# Recognition of a DUSAM domain-containing protein by a minibinder

The target, a DUSAM domain-containing protein from Archangiaceae: MNEPHDWDKVLGLYARLERNEAIEPNADVHALCRRVARDVAISDDDAERALLTTQGTETLVREMRRRIFEGSRRLSRAFAESDRRKKSGDVAGAREVLEGVLAVEIVPLYRQHATTMLDYVDDPED

The starting binder, 65 residues long: MEEDDKPLTEEEKKELEDLIKKAKKAKTRPSKSKVINEIVKVVEKIGFKMGLWNDVLKIFKALKN

Predicted structure:
Amino acid sequence: MNEPHDWDKVLGLYARLERNEAIEPNADVHALCRRVARDVAISDDDAERALLTTQGTETLVREMRRRIFEGSRRLSRAFAESDRRKKSGDVAGAREVLEGVLAVEIVPLYRQHATTMLDYVDDPED
Amino acid sequence: MEEDDKPLTEEEKKELEDLIKKAKKAKTRPSKSKVINEIVKVVEKIGFKMGLWNDVLKIFKALKN
């Protein structure tokens, strides 16, 4: 894979902010931010408003990074805990863990993963 | 050390690619469920690395075929 994924590019922008380096306000950066904002359920209006200023852009990048990592951590923990409960015979508890993700998660990719796992949670163990 | 920010290693990429291949071949519900169980193990092992969830998406899409 020769081209970084959009989310990797946003993490790169975040890393610049953590080094106290400016993000260049160019068309490529703005297009990237608009795409990733949609990926993480930030409205087009909120994204456009943020991109009007340097500070708004920095806040947007930090919020997108926050949603990406918090959602990833939440989903990984839920997969592990749901599996642990299922292996102990507590299928209802395994379902509750995954439903708990859907109760708070707004990032479409993470919601999709939780939904797929719920579809399989009642399947027999090997 | 912030493992959340690290990219997938070549070994991790290969493991996920092998799961994509298994998912494409899984035609019965039990075989698909077996792939799901393998995904859980890989997610627990890899943790919070970038790229993980996009590759998991590819696996889930392959299971729907």

The site was largely helical. Target residues Leu75, Phe79, Tyr110 and His113 offered a surface for nonpolar packing, which continued toward Met117 and Tyr120. The target also presented positive charges at Arg65 and Arg73, and negative ones at Asp83, Asp119 and Asp123.

Each round made one or more mutations in the parent sequence, the best binder up to that point, and was judged against it. All structures and binding effects here were computed, and would need experiments to confirm them.

## The acidic patches and the aromatic surface

Round 1 put tryptophan in place of the binder's Arg29, glutamine in place of Ser33 and leucine in place of Phe60. The takeaway was that predicted binding deteriorated sharply. Arg29 had formed salt bridges with target Asp119 and Asp123, Ser33 had hydrogen-bonded to the latter, and Phe60 had rested against target His113, Thr116 and Met117. The variant could not be placed reliably on the target, so its contacts were unknown, and it was set aside.

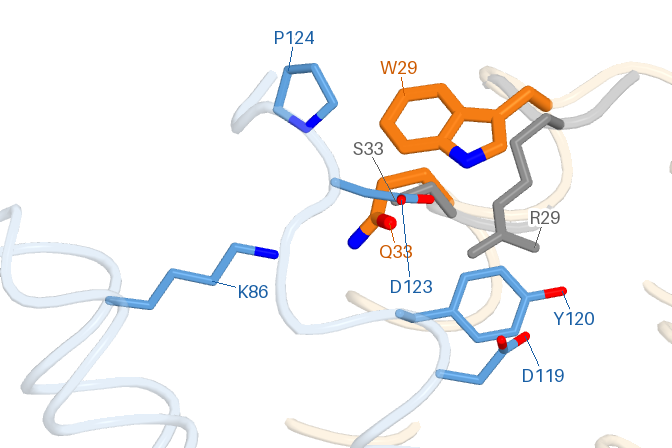
Tryptophan in place of Arg29 and glutamine in place of Ser33, overlaid on the parent's pose, with old side chains gray, new ones orange, and target residues, including Asp119, Tyr120 and Asp123, blue. In every panel, a dashed line is a polar contact in that particular model; a bond that most other predictions lack is treated as absent in the text.

With arginine in place of Lys32 and tyrosine in place of Phe60, what happened to modelled binding in round 2 was that it went down. Arginine lay against target Tyr120 as lysine had. Tyrosine kept target His113 and Thr116 but lost Met117, and binder Leu57 parted from His113. The added hydroxyl may have disturbed the ring's fit, though the arginine could also have contributed. Neither mutation was kept.

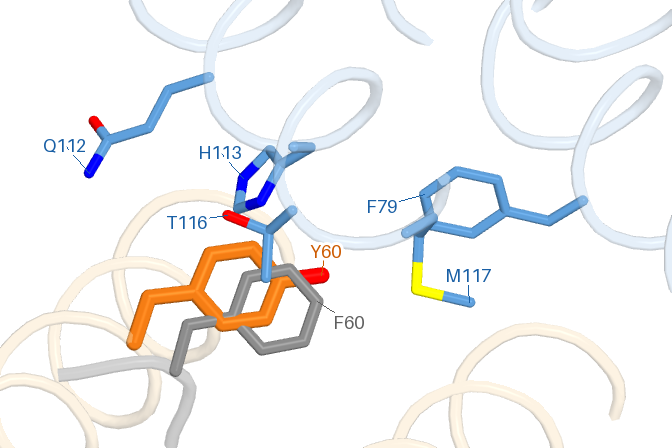
Tyrosine in place of Phe60, with target His113, Thr116 and Met117.

When round 3 introduced lysine in place of Glu44 and leucine in place of Asn54, predicted binding went up. Glu44 had held a negative charge close to target Asp83. Lysine turned that likely repulsion into a salt bridge, despite lying near the target's own Lys87. Leucine still touched target His5, without asparagine's hydrogen bond, and the binder's backbone at Gly47 and Phe48 gained hydrogen bonds to target Ser76 and Ser72. Both mutations entered the parent sequence.

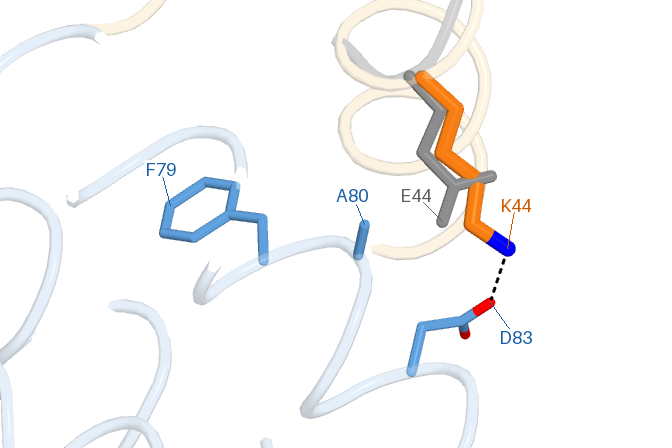
Lysine in place of Glu44, with target Phe79, Ala80 and Asp83.

For serine in place of Arg29, the takeaway from round 4 was a steep fall in computed binding. Arginine had paired with target Asp119 and Asp123, bonded to the backbone of Asp119 and leaned on Tyr120. Serine only grazed Asp123, and binder Lys32 and Ser33 lost packing too. This lone mutation suggested that the acidic patch needed arginine's reach and positive charge, and Arg29 stayed.

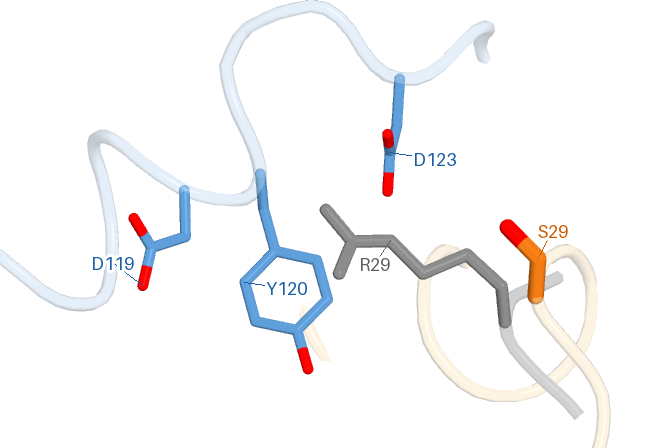
Serine in place of Arg29, with target Asp119, Tyr120 and Asp123.

Round 5 combined glutamate in place of Asp5, methionine in place of Trp53 and asparagine in place of Leu54. What happened to predicted binding was that it dropped heavily, so the parent sequence stood. Tryptophan's broad indole had touched target Ser72, Leu75, Ser76, Phe79, Tyr110 and His113. Methionine reached only Ser72 and Leu75, and the hydrogen bonds to Ser72 and His113 vanished. Glutamate preserved a salt bridge to target Arg65, while asparagine bonded to target Asp8. Losing the indole seemed the likeliest cause, though it was not tested alone.

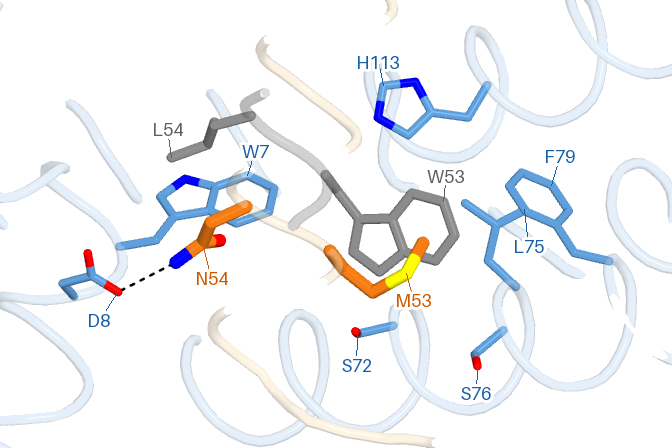
Methionine in place of Trp53 and asparagine in place of Leu54, with target Asp8, Ser72, Leu75, Phe79 and His113.

## The binder's loops and the helix bearing target Ser72

When proline was put in place of Met50 in round 6, modelled binding rose. In the parent sequence, methionine touched target Leu11 and Ile68. Proline kept both and added Trp7 and Ser72, although binder Asp4 lost its salt bridge to target Arg73. Proline is often well tolerated at the start of a helix, and here its compact ring may have steadied the binder's third helix against the target. It was carried forward.

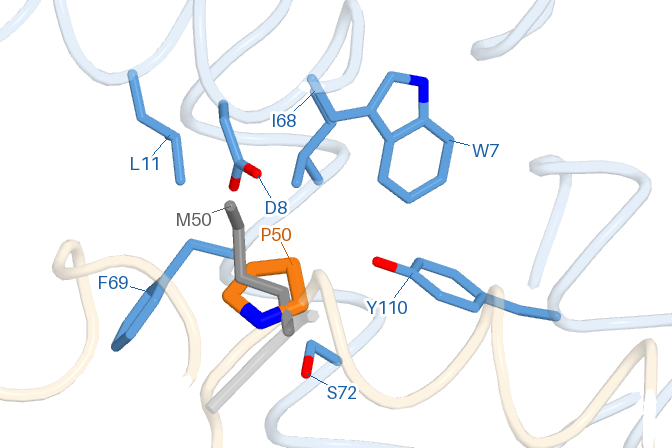
Proline in place of Met50, with target Trp7, Leu11, Ile68 and Ser72.

Round 7 brought glutamate in place of Asp5, valine in place of Ile36 and glycine in place of Phe48. The takeaway was improved predicted binding, and all three were retained. Glutamate kept the bridge to target Arg65 and also touched Phe69, while valine preserved contact with target Met117 and Tyr120. Glycine gave up the ring's packing on target Phe69, Arg73, Ser76 and Arg77 but kept the backbone bond to Ser72. Binder Asp4 regained its bridge to Arg73, perhaps because the ring's removal made room. No single mutation could be credited.

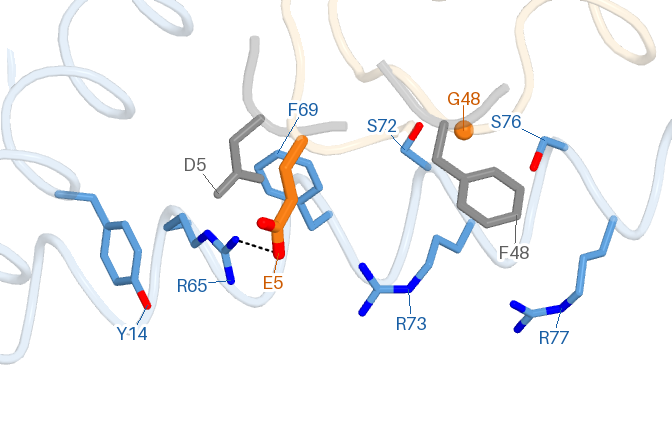
Glycine in place of Phe48 and glutamate in place of Asp5, with target Arg65, Phe69, Ser72 and Arg73.

## Along the binder's third helix

With tyrosine in place of Lys49 and leucine in place of Phe60, what happened to computed binding in round 8 was that it fell sharply. Lys49 had only brushed target Ser72, whereas tyrosine hydrogen-bonded to target Asp8. Leucine kept target Thr116, but both it and binder Leu57 lost His113. Phenylalanine may have supported the packing around that histidine better, although the two mutations were not separated. Both were dropped.

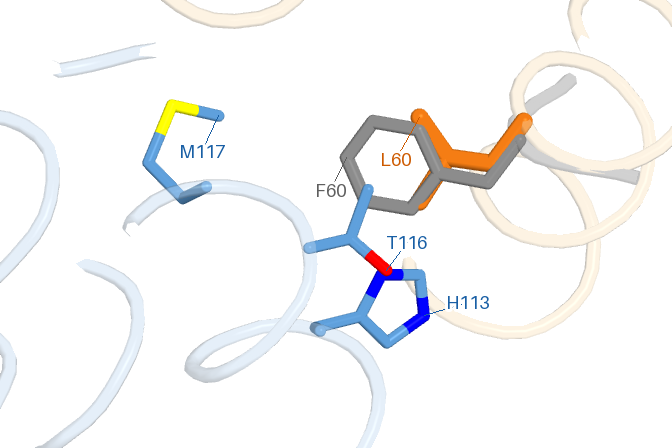
Leucine in place of Phe60, with target His113, Thr116 and Met117.

When round 9 restored asparagine in place of Leu54, predicted binding stayed about flat, and leucine remained. Both side chains touched target His5. Asparagine added a hydrogen bond, which may have done little more than replace one to water. This indifference pointed to Lys44 as the likelier source of the gain in round 3.

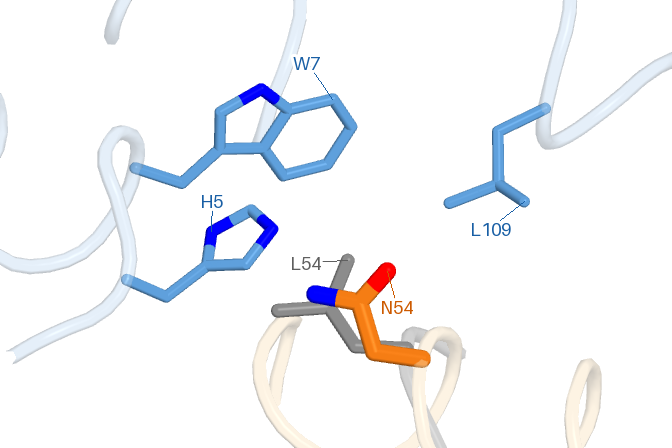
Asparagine in place of Leu54, with target His5, Trp7 and Leu109.

The takeaway for phenylalanine in place of Leu57, in round 10, was that modelled binding held roughly steady. The ring kept leucine's contacts with target Leu109 and His113 and extended to Gln112. Touching more of this surface brought no evident benefit, and the mutation was not adopted.

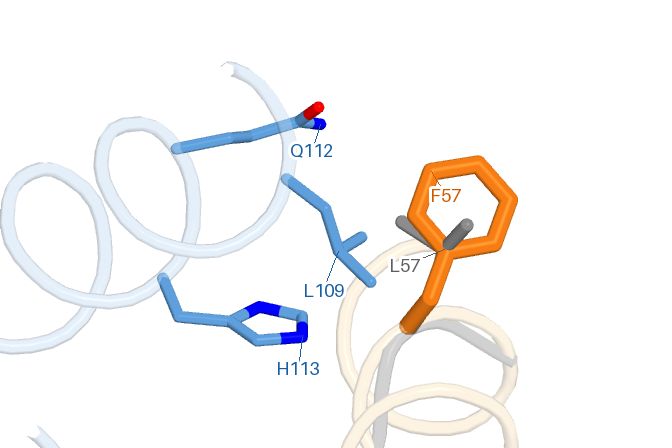
Phenylalanine in place of Leu57, with target Leu109, Gln112 and His113.

Round 11 put glycine in place of Leu63, and what happened to predicted binding was that it declined. Leucine had only skimmed target Tyr120, and glycine made no lasting contact, so the interface explained little. Glycine's flexibility may have loosened the helix. Leu63 was kept.

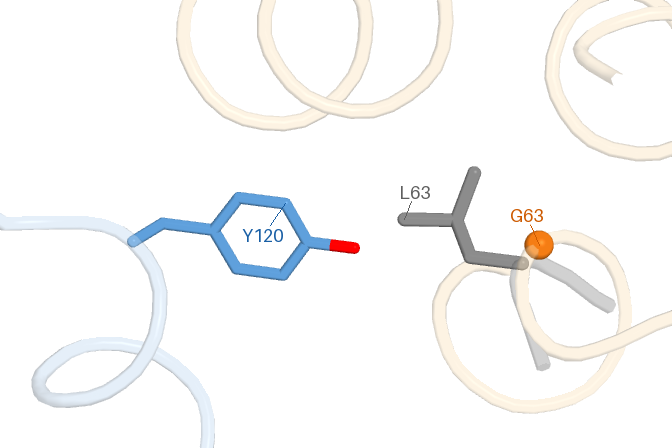
Glycine in place of Leu63, with target Tyr120.

## The salt bridges and neighbouring packing

When round 12 applied arginine in place of Glu5, leucine in place of Gly48 and phenylalanine in place of Leu63, computed binding went down. The salt bridge to target Arg65 became a meeting of two positive charges. Leucine settled against target Arg73 while binder Asp4 lost its packing there, and phenylalanine met target Tyr120. Repulsion plausibly outweighed the new contacts, and none of the mutations was retained.

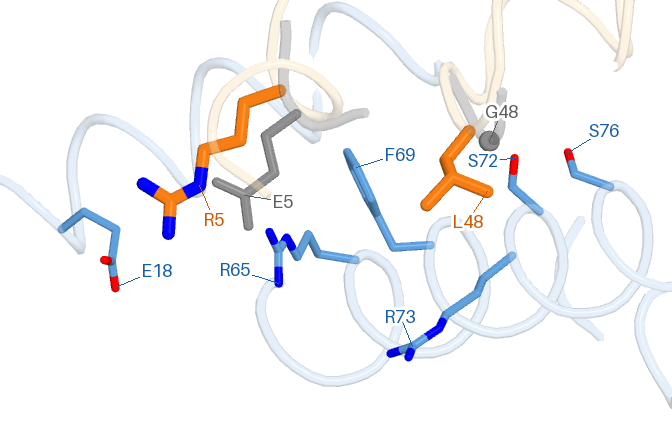
Arginine in place of Glu5 and leucine in place of Gly48, with target Arg65, Phe69, Ser72 and Arg73.

Round 13 tried methionine in place of Val36, histidine in place of Lys44 and threonine in place of Lys49. The takeaway was weaker predicted binding, leaving the parent sequence unchanged. Methionine added contact with target Thr116, and threonine, like lysine, scarcely met target Ser72. Histidine, shorter than lysine and usually uncharged, lost the salt bridge to target Asp83, a plausible but unproven cause.

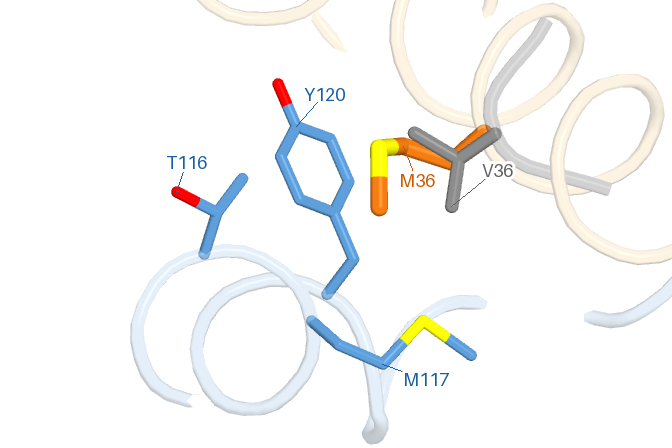
Methionine in place of Val36, with target Thr116, Met117 and Tyr120.

With threonine in place of Gly48, phenylalanine in place of Trp53 and isoleucine in place of Leu54, what happened to modelled binding in round 14 was that it fell. Phenylalanine touched the same residues as tryptophan but lacked the ring nitrogen to hydrogen-bond with target Ser72. Threonine lay against target Arg73, which lost its bridge to binder Asp4, and isoleucine added target Trp7. Either lost polar contact might have mattered, and the variant was discarded.

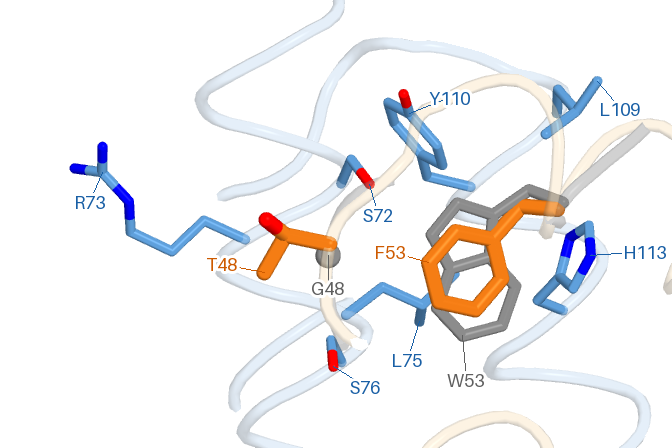
Phenylalanine in place of Trp53 and threonine in place of Gly48, with target Ser72, Arg73, Leu75, Tyr110 and His113.

## The target surface from Leu109 to Asp123

When round 15 introduced tyrosine in place of Arg29, glutamine in place of Lys49 and leucine in place of Val56, predicted binding dropped steeply. Tyrosine made neither of arginine's salt bridges and hardly reached target Asp123. Leucine had less contact with target His113 than valine, while glutamine stayed marginal at target Ser72. The loss of arginine could have sufficed, as in round 4, and nothing was carried forward.

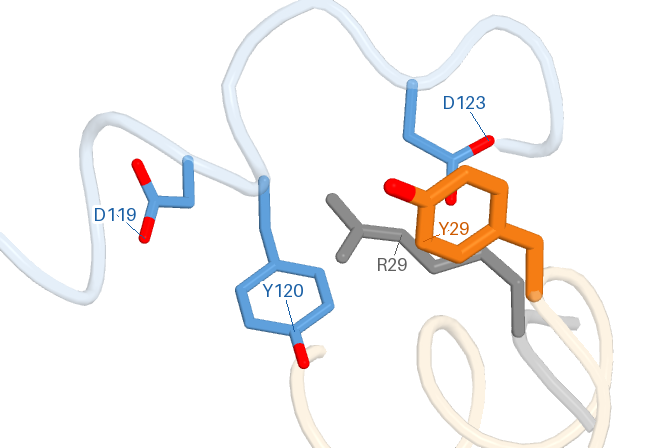
Tyrosine in place of Arg29, with target Asp119, Tyr120 and Asp123.

Round 16 combined aspartate in place of Arg29, glutamate in place of Leu54 and tyrosine in place of Phe60. The takeaway was a large loss of computed binding, so the parent sequence stood. Aspartate, short and charged like the acidic patch, held no stable contact. Glutamate bonded to target His5 and tyrosine added target Met117 and Tyr120, but these gains apparently could not replace the salt bridges.

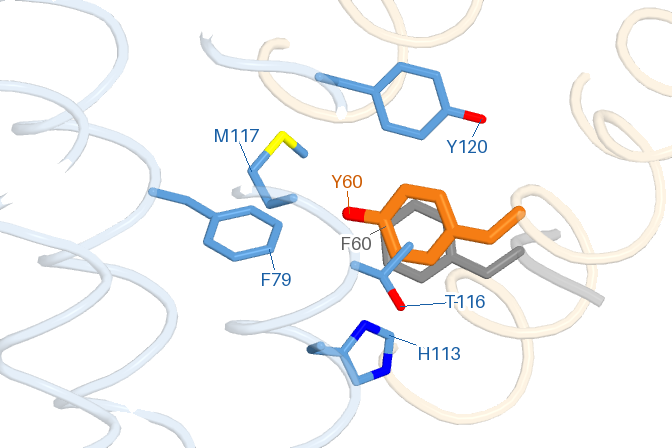
Tyrosine in place of Phe60, with target His113, Thr116, Met117 and Tyr120.

When asparagine was put in place of Leu57 in round 17, predicted binding stayed about level. Asparagine still touched target Leu109 and His113, suggesting that this position accepted polar as well as aliphatic and aromatic side chains. Leucine was retained.

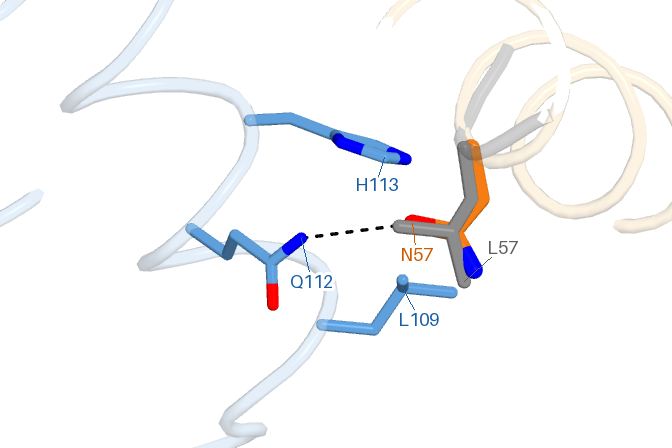
Asparagine in place of Leu57, with target Leu109, Gln112 and His113.

## The whole interface

The best design was the one from round 7, predicted to bind far better than the starting binder. Its new residues were Glu5, Val36, Lys44, Gly48, Pro50 and Leu54.

Its sequence: MEEDEKPLTEEEKKELEDLIKKAKKAKTRPSKSKVVNEIVKVVKKIGGKPGLWLDVLKIFKALKN

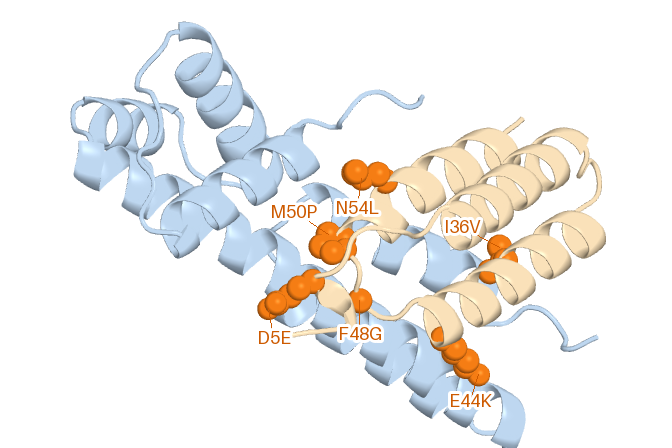
The final complex, with the target pale blue, the binder pale orange and side chains that differ from the start as orange spheres.

The predictions favored a binder anchored by Arg29, long and positive enough to bridge target Asp119 and Asp123, and Trp53, which combined broad packing with a hydrogen bond to target Ser72. Single mutations supported Arg29, the compact Pro50, and leucine over glycine at position 63. Evidence for Trp53 came from combined mutations, as did that for Phe60 beside target His113, a positive Lys44 facing target Asp83, an acidic residue 5 facing target Arg65, and glycine at 48 near target Arg73.

Binder positions 54 and 57 tolerated both polar and nonpolar side chains, and extra contacts there brought no evident gain. The designs the predictions disfavored were those that replaced Arg29, altered the rings at 53 or 60, set like charges together or put glycine late in the third helix.